# Design review of a minibinder against ribosomal protein bL21

The target is large ribosomal subunit protein bL21.

Target sequence: MFAVIKTGSKQYRVAKDSIIKIEKIDGEPGSTIEFKEVLMIGEYSKPSFIGTPIVKGASVTAQILNQLRNQKVIVFKKKRRKNYRNKRGHKQEVTQVKIIDIAKASNC

Starting binder sequence: SMRMHRLLQRLSNLLVDPGASVRERLRVINRIERAADSREGRRLANELRRAVRNPRSSRREMMHIFMDLAVAVLQ

Structure prediction before any mutation:
């Protein structure tokens, strides 16, 4: 079972036990959060549930693993950065989460 | 639109049905592309068309492209 969730300005394709980094959300490591903006739910062998734009009654539960500050990725440009005192690129704050459960409410 | 939603649901059914022909899958993809009103939607429809035509494409790969397409054309 997989889902597409929207959180912040981005969309993420997830399955149970996926570990992803998303735009920062408040919470301490170990706490559980719920994503209600589920755009799609499916399995590879069954037709998908496609939201209009949200799949009603669907949710994705995740556990916060870390609150992190990512650095910009700087690809092997050492020679090009000679004489640069370029420190501290603007760090993006991200929240690392583990997907615990993907649920679609049945007729309850 | 409801027509786009119906097309996407039809394509989802066809992609998981081992008995569905490549031709039928392509027909629905073409209808989605014509109804799309964004460049990204049309690009993703093209990407899915190429995957459906390629006998080496996995169902996993096709379903990933389909998910991105659905999000793009329903936005």
């Amino acid at each position: 079972m997989f889902a597409v969730i929207k959180t912040g300005s981005k969309q993420y394709r997830v399955a149970k036990d996926s570990i992803i980094k998303i735009e920062k959300i408040d919470g301490e490591p170990g706490s559980t959060i719920e994503f209600k903006e589920v755009l799609m739910i499916g399995e590879y062998s069954k037709p998908s549930f496609i939201g209009t734009p949200i799949v009603k009654g669907a949710s994705v539960t995740a556990q916060i693993l870390n609150q992190l500050r990512n650095q910009k990725v700087i690809v092997f440009k050492k020679k090009r950065r000679k004489n640069y005192r370029n420190k501290r690129g603007h760090k993006q704050e991200v929240t690392q989460v583990k997907i615990i459960d993907i649920a679609k409410a049945s007729n309850c | 639109s409801m027509r786009m939603h119906r097309l996407l649901q039809r394509l989802s059914n066809l992609l998981v049905d081992p008995g569905a022909s490549v031709r039928e899958r392509l027909r629905v993809i073409n209808r989605i592309e014509r109804a799309a009103d964004s460049r990204e939607g049309r690009r993703l429809a093209n990407e899915l068309r190429r995957a459906v035509r390629n006998p080496r494409s996995s169902r996993r790969e096709m379903m990933h492209i389909f998910m991105d397409l659905a999000v793009a054309v329903l936005q």

All structures and binding outcomes here are computed predictions, untested by experiment.

1. The binder takes phenylalanine in place of both Leu8, in helix 1, and Arg59, in helix 4. Leu8 grazes target Ile50, and Arg59 rests against target Tyr44. This variant is predicted to bind the target worse, so the starting design stays. It yields no reliable bound structure, and the pair alone cannot show which mutation is responsible.

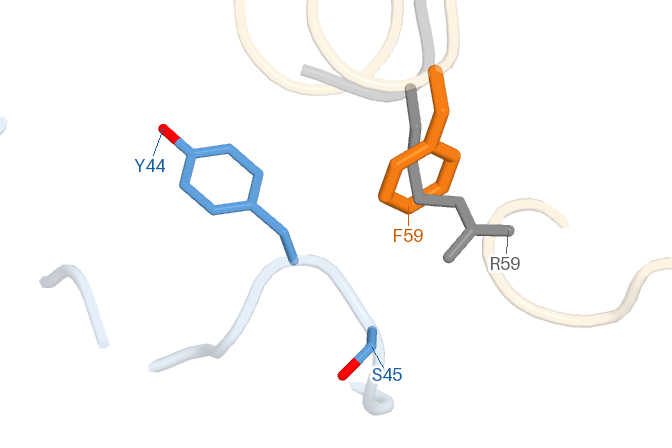
Phenylalanine (orange) in place of binder Arg59 (gray), with target Tyr44 and Ser45 (blue). Only one of the repeated predictions is pictured each time, with dashes for its possible hydrogen bonds; the text goes by what most predictions agree on, which may be fewer bonds.

2. Phenylalanine goes in place of binder Leu8 alone, at the edge of target Ile50. The mutation is predicted to enhance affinity, and the variant becomes the best design so far. Phe8 also only grazes Ile50, and binder Arg59 eases off target Tyr44, so the contacts do not explain the gain. The result does implicate phenylalanine at position 59 in the previous loss.

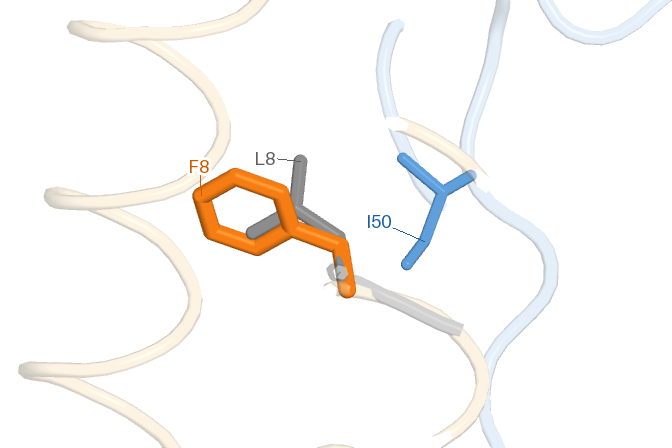
Phenylalanine in place of binder Leu8, with target Ile50.

3. Arginine goes in place of binder His5, a helix 1 residue that touches target Ile50 and Thr52 and hydrogen-bonds to the Ile50 backbone. The modelled association seems to deteriorate, and His5 stays. Arg5 bonds to the backbone of target Gly51 and lies against Thr52 and Pro53. The longer side chain appears to reach past Ile50, giving up a useful hydrophobic contact.

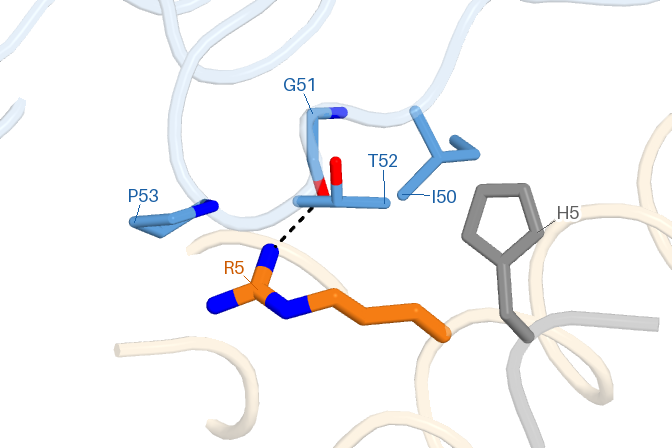
Arginine in place of binder His5, with target Ile50, Gly51, Thr52 and Pro53.

4. Phenylalanine goes in place of binder Met67, which extends from helix 4 onto the target's strand residues Phe2, Val4, Arg13 and Met40. The predicted interface is plausibly much less stable, and the mutation is dropped. Phe67 keeps those partners and adds target Gly42, but binder His5 switches its backbone bond from target Ile50 to Gly51, and binder Asn13 leaves target Pro47. A rigid ring may fit here only by shifting the rest of the binder.

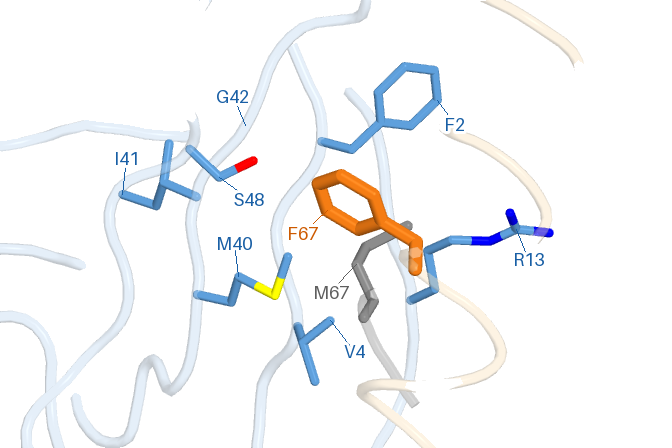
Phenylalanine in place of binder Met67, with target residues including Phe2, Val4, Arg13, Met40 and Gly42.

5. The binder takes leucine in place of Val16 and methionine in place of Arg59. Val16, in helix 1, sits against the target loop at Ser45, Lys46 and Pro47, while Arg59 skims target Tyr44 and Ser45. Predicted affinity is greatly diminished versus the best design so far, and neither mutation is kept. No dependable complex emerges, leaving the cause open.

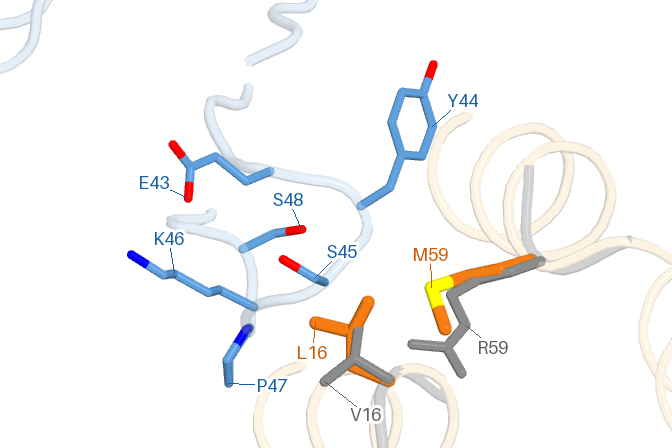
Leucine in place of binder Val16 and methionine in place of Arg59, overlaid on the earlier design's pose, with target Glu43 through Ser48.

6. Helix 4 of the binder takes glutamine in place of Arg59 and aspartate in place of His64. Arg59 skims target Tyr44 and Ser45, while His64 touches target Arg13 and Tyr44 and hydrogen-bonds to the latter. I'd call the pair a big winner for predicted binding, and both are carried forward. Gln59 bonds to the Tyr44 backbone. Asp64 keeps the bond to Tyr44 and adds a salt bridge to Arg13, plus a bond to it from its own backbone. Binder Met2, His5 and Phe8 also settle against target Thr52, Gly51 and Ile50, respectively. Charge pairing and the new hydrogen bonds probably help, though neither mutation can be credited separately.

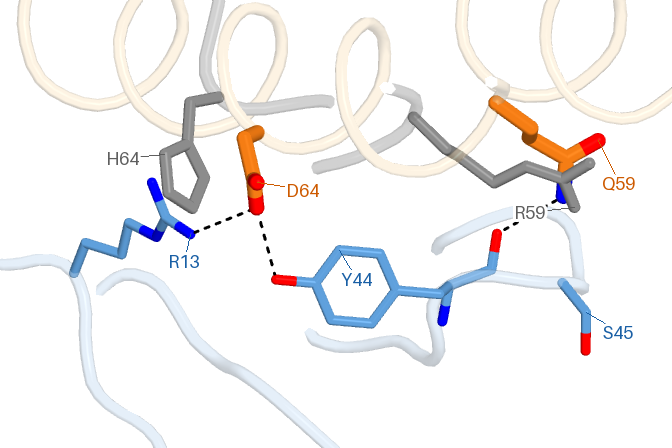
Aspartate in place of binder His64 and glutamine in place of Arg59, with target Arg13, Tyr44 and Ser45.

7. The binder takes methionine in place of Gln9 and phenylalanine in place of Met67. Gln9, in helix 1, hydrogen-bonds to the backbone of target Ser48 and Ile50, and Met67 now touches target Phe2, Arg13, Met40 and Tyr44. This variant is predicted to bind far worse and is set aside. Met9 touches Ile50, but its side chain cannot replace the amide's bonds. Phe67 spreads onto target Gly42 and Glu43. Since that ring was costly alone, the share due to Met9 is uncertain.

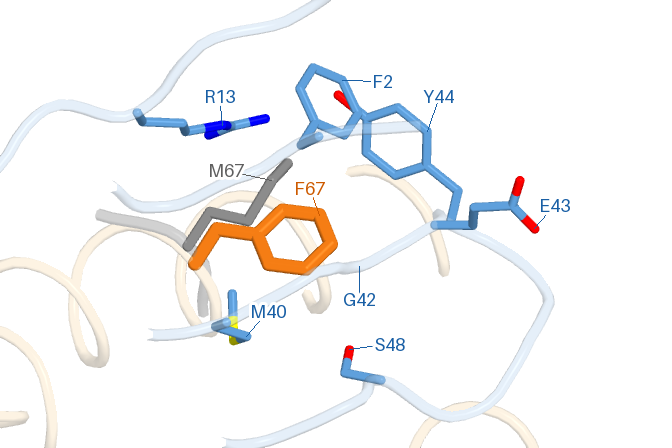
Phenylalanine in place of binder Met67, with target residues including Phe2, Arg13, Met40, Gly42, Glu43 and Tyr44.

8. The binder takes tyrosine in place of His5, which touches target Ile50, Gly51 and Pro53, and glutamate in place of Val16, which touches target Ser45 through Pro47. The change is computed to reduce affinity sharply and is not kept. Tyr5 has the same neighbours, but Glu16 loses Ser45. Hydrogen bonds from binder Ser12 to the target Ser48 side chain and from binder Gln59 to target Tyr44 also disappear. Either mutation could be unsettling the fit along this loop.

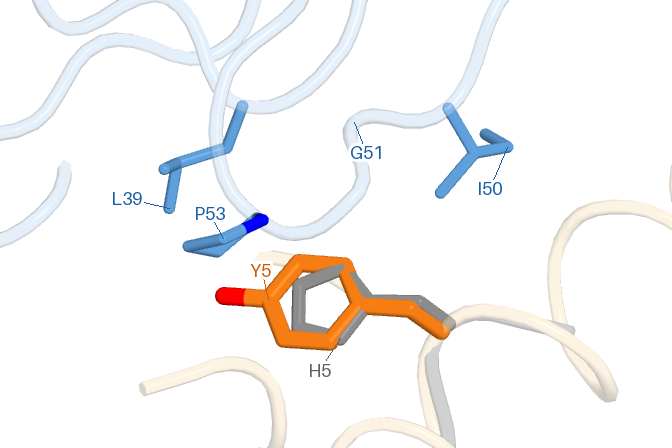
Tyrosine in place of binder His5, with target Leu39, Ile50, Gly51 and Pro53.

9. Leucine goes in place of binder Ser12, a helix 1 residue that hydrogen-bonds to both the backbone and side chain of target Ser48. The modelled association seems to deteriorate severely, so Ser12 stays. The binder can no longer be placed with confidence. Leucine lacks the hydroxyl and is probably too bulky for so close an approach to the loop.

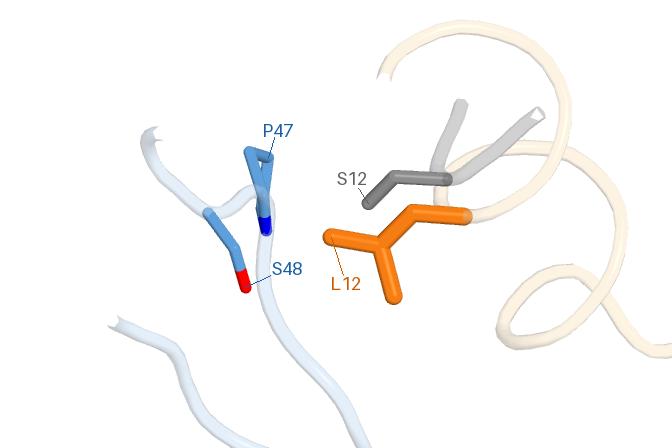
Leucine in place of binder Ser12, with target Pro47 and Ser48.

10. Helix 4 of the binder takes isoleucine in place of Met67 and glycine in place of Ala70. Both old residues touch target Met40, and Met67 also meets target Phe2, Arg13 and Tyr44. The predicted interface is plausibly more stable, making this the best design so far. Ile67 keeps methionine's partners, while Gly70 hardly reaches Met40. Binder Phe8 now meets Met40, and binder Leu74 meets target Leu39 and Ile50. The more compact pair may let these hydrophobic residues close in, although the two effects are not separated.

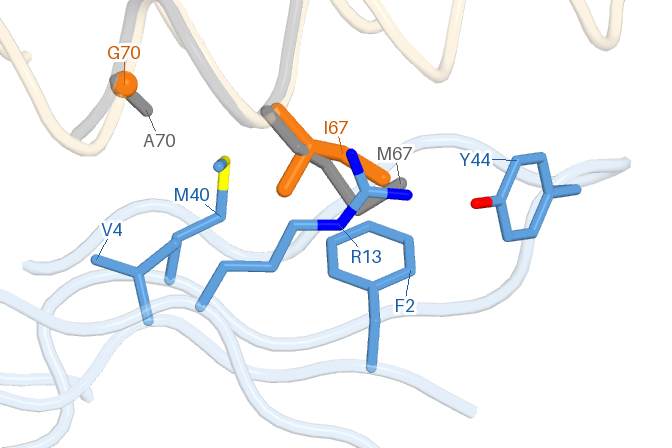
Isoleucine in place of binder Met67 and glycine in place of Ala70, with target Phe2, Val4, Arg13, Met40 and Tyr44.

11. The binder takes tyrosine in place of Val16 and glutamine in place of Leu74. Val16 lies along target Ser45 through Pro47, and Leu74, in the loop after helix 4, covers target Leu39 and Ile50. Predicted affinity falls far below that of the best design so far, which stands. Tyr16 adds a bond to the backbone of target Tyr44, but binder Gln59 loses its own, and binder Ser12 loses its bond to the target Ser48 side chain. Gln74 only brushes leucine's partners. Crowding at the loop and lost hydrophobic contact may both contribute.

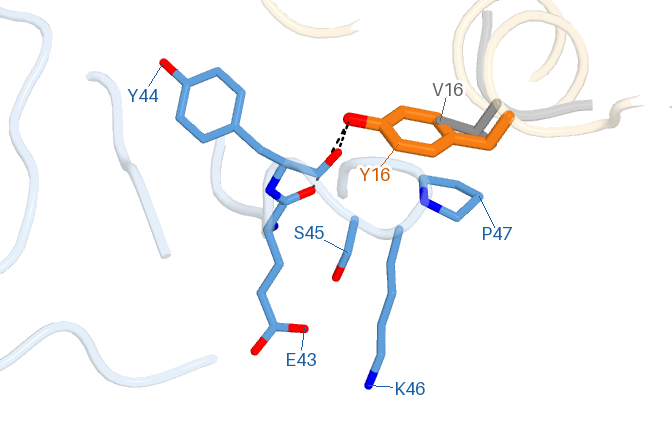
Tyrosine in place of binder Val16, with target Glu43 through Pro47.

12. Alanine goes in place of binder Val71, which touches target Val4, Gln11 and Arg13 from helix 4. I'd call this neutral for predicted binding, and Val71 stays. Ala71 retains only Val4, while binder Leu74 takes over from Phe8 against target Met40. Valine's extra contacts seem to matter little, or the rearrangement makes up for them.

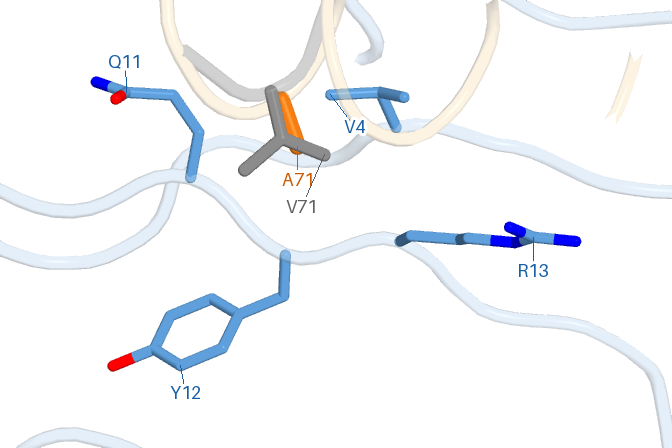
Alanine in place of binder Val71, with target Val4, Gln11, Tyr12 and Arg13.

13. The binder takes tyrosine in place of Phe8, which rests on target Met40 and Ile50, and phenylalanine in place of Val71, which rests on target Val4, Gln11 and Arg13. The variant is expected to bind much worse and is dropped. Both rings keep those partners, and Phe71 adds target Tyr12. However, binder Gln9 loses its bond to Ile50, and binder Ser12 its bond to the target Ser48 side chain. Added bulk at either site may displace helix 1.

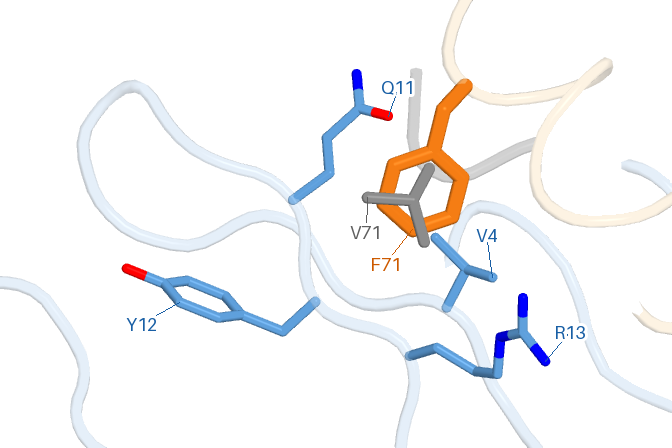
Phenylalanine in place of binder Val71, with target Val4, Gln11, Tyr12 and Arg13.

14. The binder takes methionine in place of Val16, beside target Ser45 through Pro47, and tyrosine in place of Leu74, beside target Leu39 and Ile50. This is predicted to be an affinity-reducing change and is not adopted. Met16 keeps valine's contacts. Tyr74 trades Leu39 for target Met40 and Gly51, bonding to the Gly51 backbone. Binder Asp64 and Phe66 lose their packing against target Tyr44 and Met40, respectively, so a looser helix 4 may outweigh the new bond.

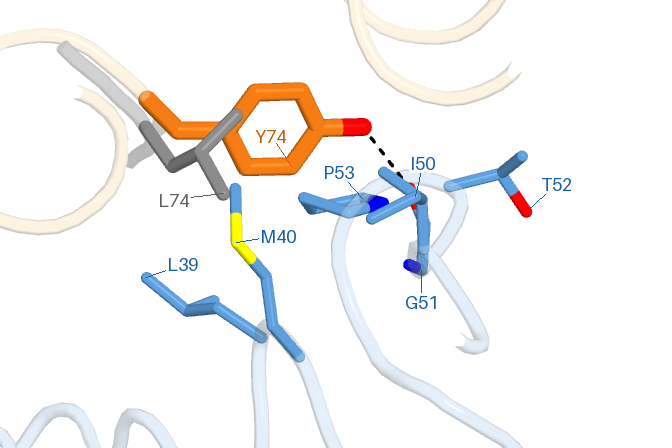
Tyrosine in place of binder Leu74, with target Leu39, Met40 and Ile50 through Pro53.

15. Glutamine goes in place of binder Ile67, which sits among target Phe2, Arg13, Met40 and Tyr44. The computed association seems to deteriorate greatly, and Ile67 stays. Gln67 hydrogen-bonds to Arg13 but leaves Met40 and Tyr44. Binder Met63 also loses Phe2, and binder Asp64 loses its backbone bond to Arg13. A polar amide is probably a poor match for this largely hydrophobic patch.

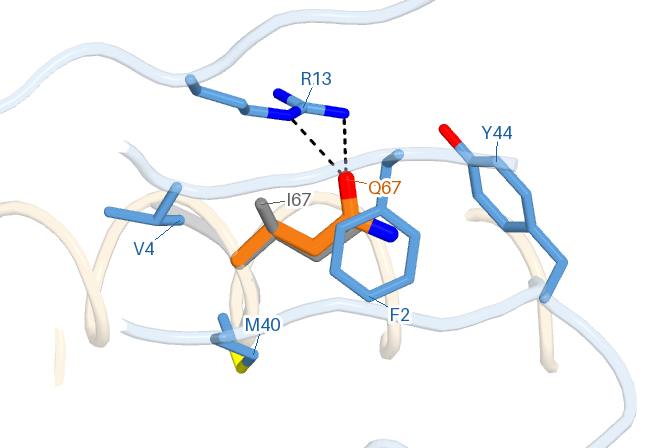
Glutamine in place of binder Ile67, with target Phe2, Val4, Arg13, Met40 and Tyr44.

16. Phenylalanine goes in place of binder Ile67, again among target Phe2, Arg13, Met40 and Tyr44. The modelled interface is plausibly less stable, so isoleucine remains. The ring reaches target Gly42 and Glu43 and leaves Met40, while binder Met63 and Phe66 lose Phe2 and Met40, respectively. Together with variant 4, this suggests that shape matters here as well as hydrophobicity.

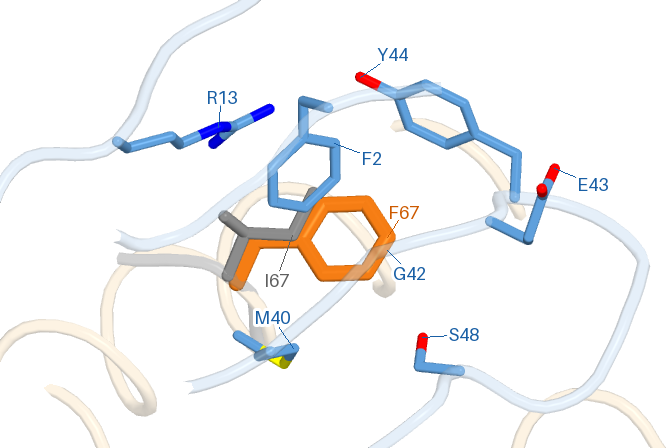
Phenylalanine in place of binder Ile67, with target residues including Phe2, Arg13, Met40, Gly42, Glu43 and Tyr44.

17. The binder takes leucine in place of Met63, which touches target Phe2 and Tyr44 from helix 4, and alanine in place of Leu74, which touches target Leu39 and Ile50. Predicted affinity is much diminished versus the best design so far, and neither mutation is kept. Leu63 holds only Tyr44, Ala74 scarcely reaches Leu39, and binder Phe8 comes off target Met40. Both replacements may be too short, though their separate costs are unknown.

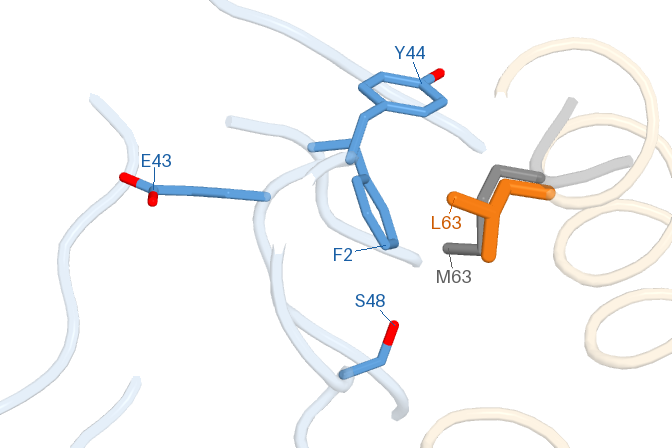
Leucine in place of binder Met63, with target Phe2, Glu43, Tyr44 and Ser48.

The best design overall is variant 10, which carries Phe8, Gln59, Asp64, Ile67 and Gly70. Its interface is modelled with confidence, and it is predicted to bind far better than the starting design.

Final binder sequence: SMRMHRLFQRLSNLLVDPGASVRERLRVINRIERAADSREGRRLANELRRAVRNPRSSQREMMDIFIDLGVAVLQ

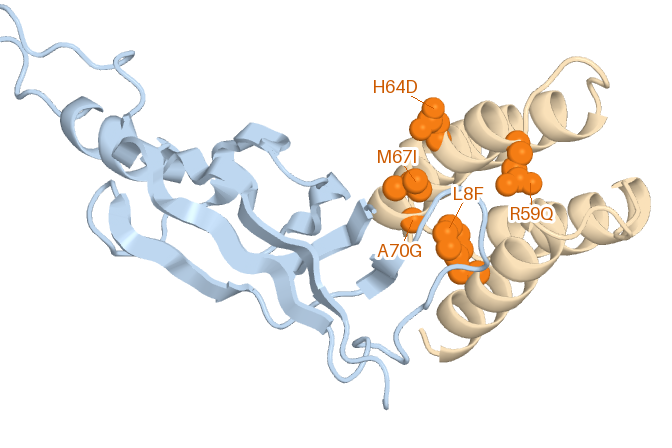
The final complex, with the target in pale blue, the binder in pale orange and the side chains that differ from the start as orange spheres.

The predictions favor a binder that hydrogen-bonds to the target loop from Tyr44 to Pro53 while covering the neighbouring strands. Along the loop, binder His5, Gln9, Ser12 and Gln59 supply polar side chains that bond to the target backbone, with Val16 tucked alongside. Position 12 appears to need a small polar residue. Binder Asp64 and Asp68 supply negative charge opposite target Arg13.

Over the hydrophobic surface formed by target Phe2, Leu39, Met40 and Ile50, the predictions favor phenylalanine at binder position 8, an aliphatic side chain at 67, and nonpolar residues with enough reach at 63 and 74. Ile67 is favored together with Gly70, and position 71 accepts valine or alanine.

They disfavor phenylalanine or glutamine at binder position 67, leucine at 12, arginine at 5 and probably phenylalanine at 59. Every replacement of binder Val16 or Leu74 also fares worse, though always alongside another mutation. An added ring or hydrogen bond tends not to pay when it disturbs the existing loop bonds or hydrophobic packing.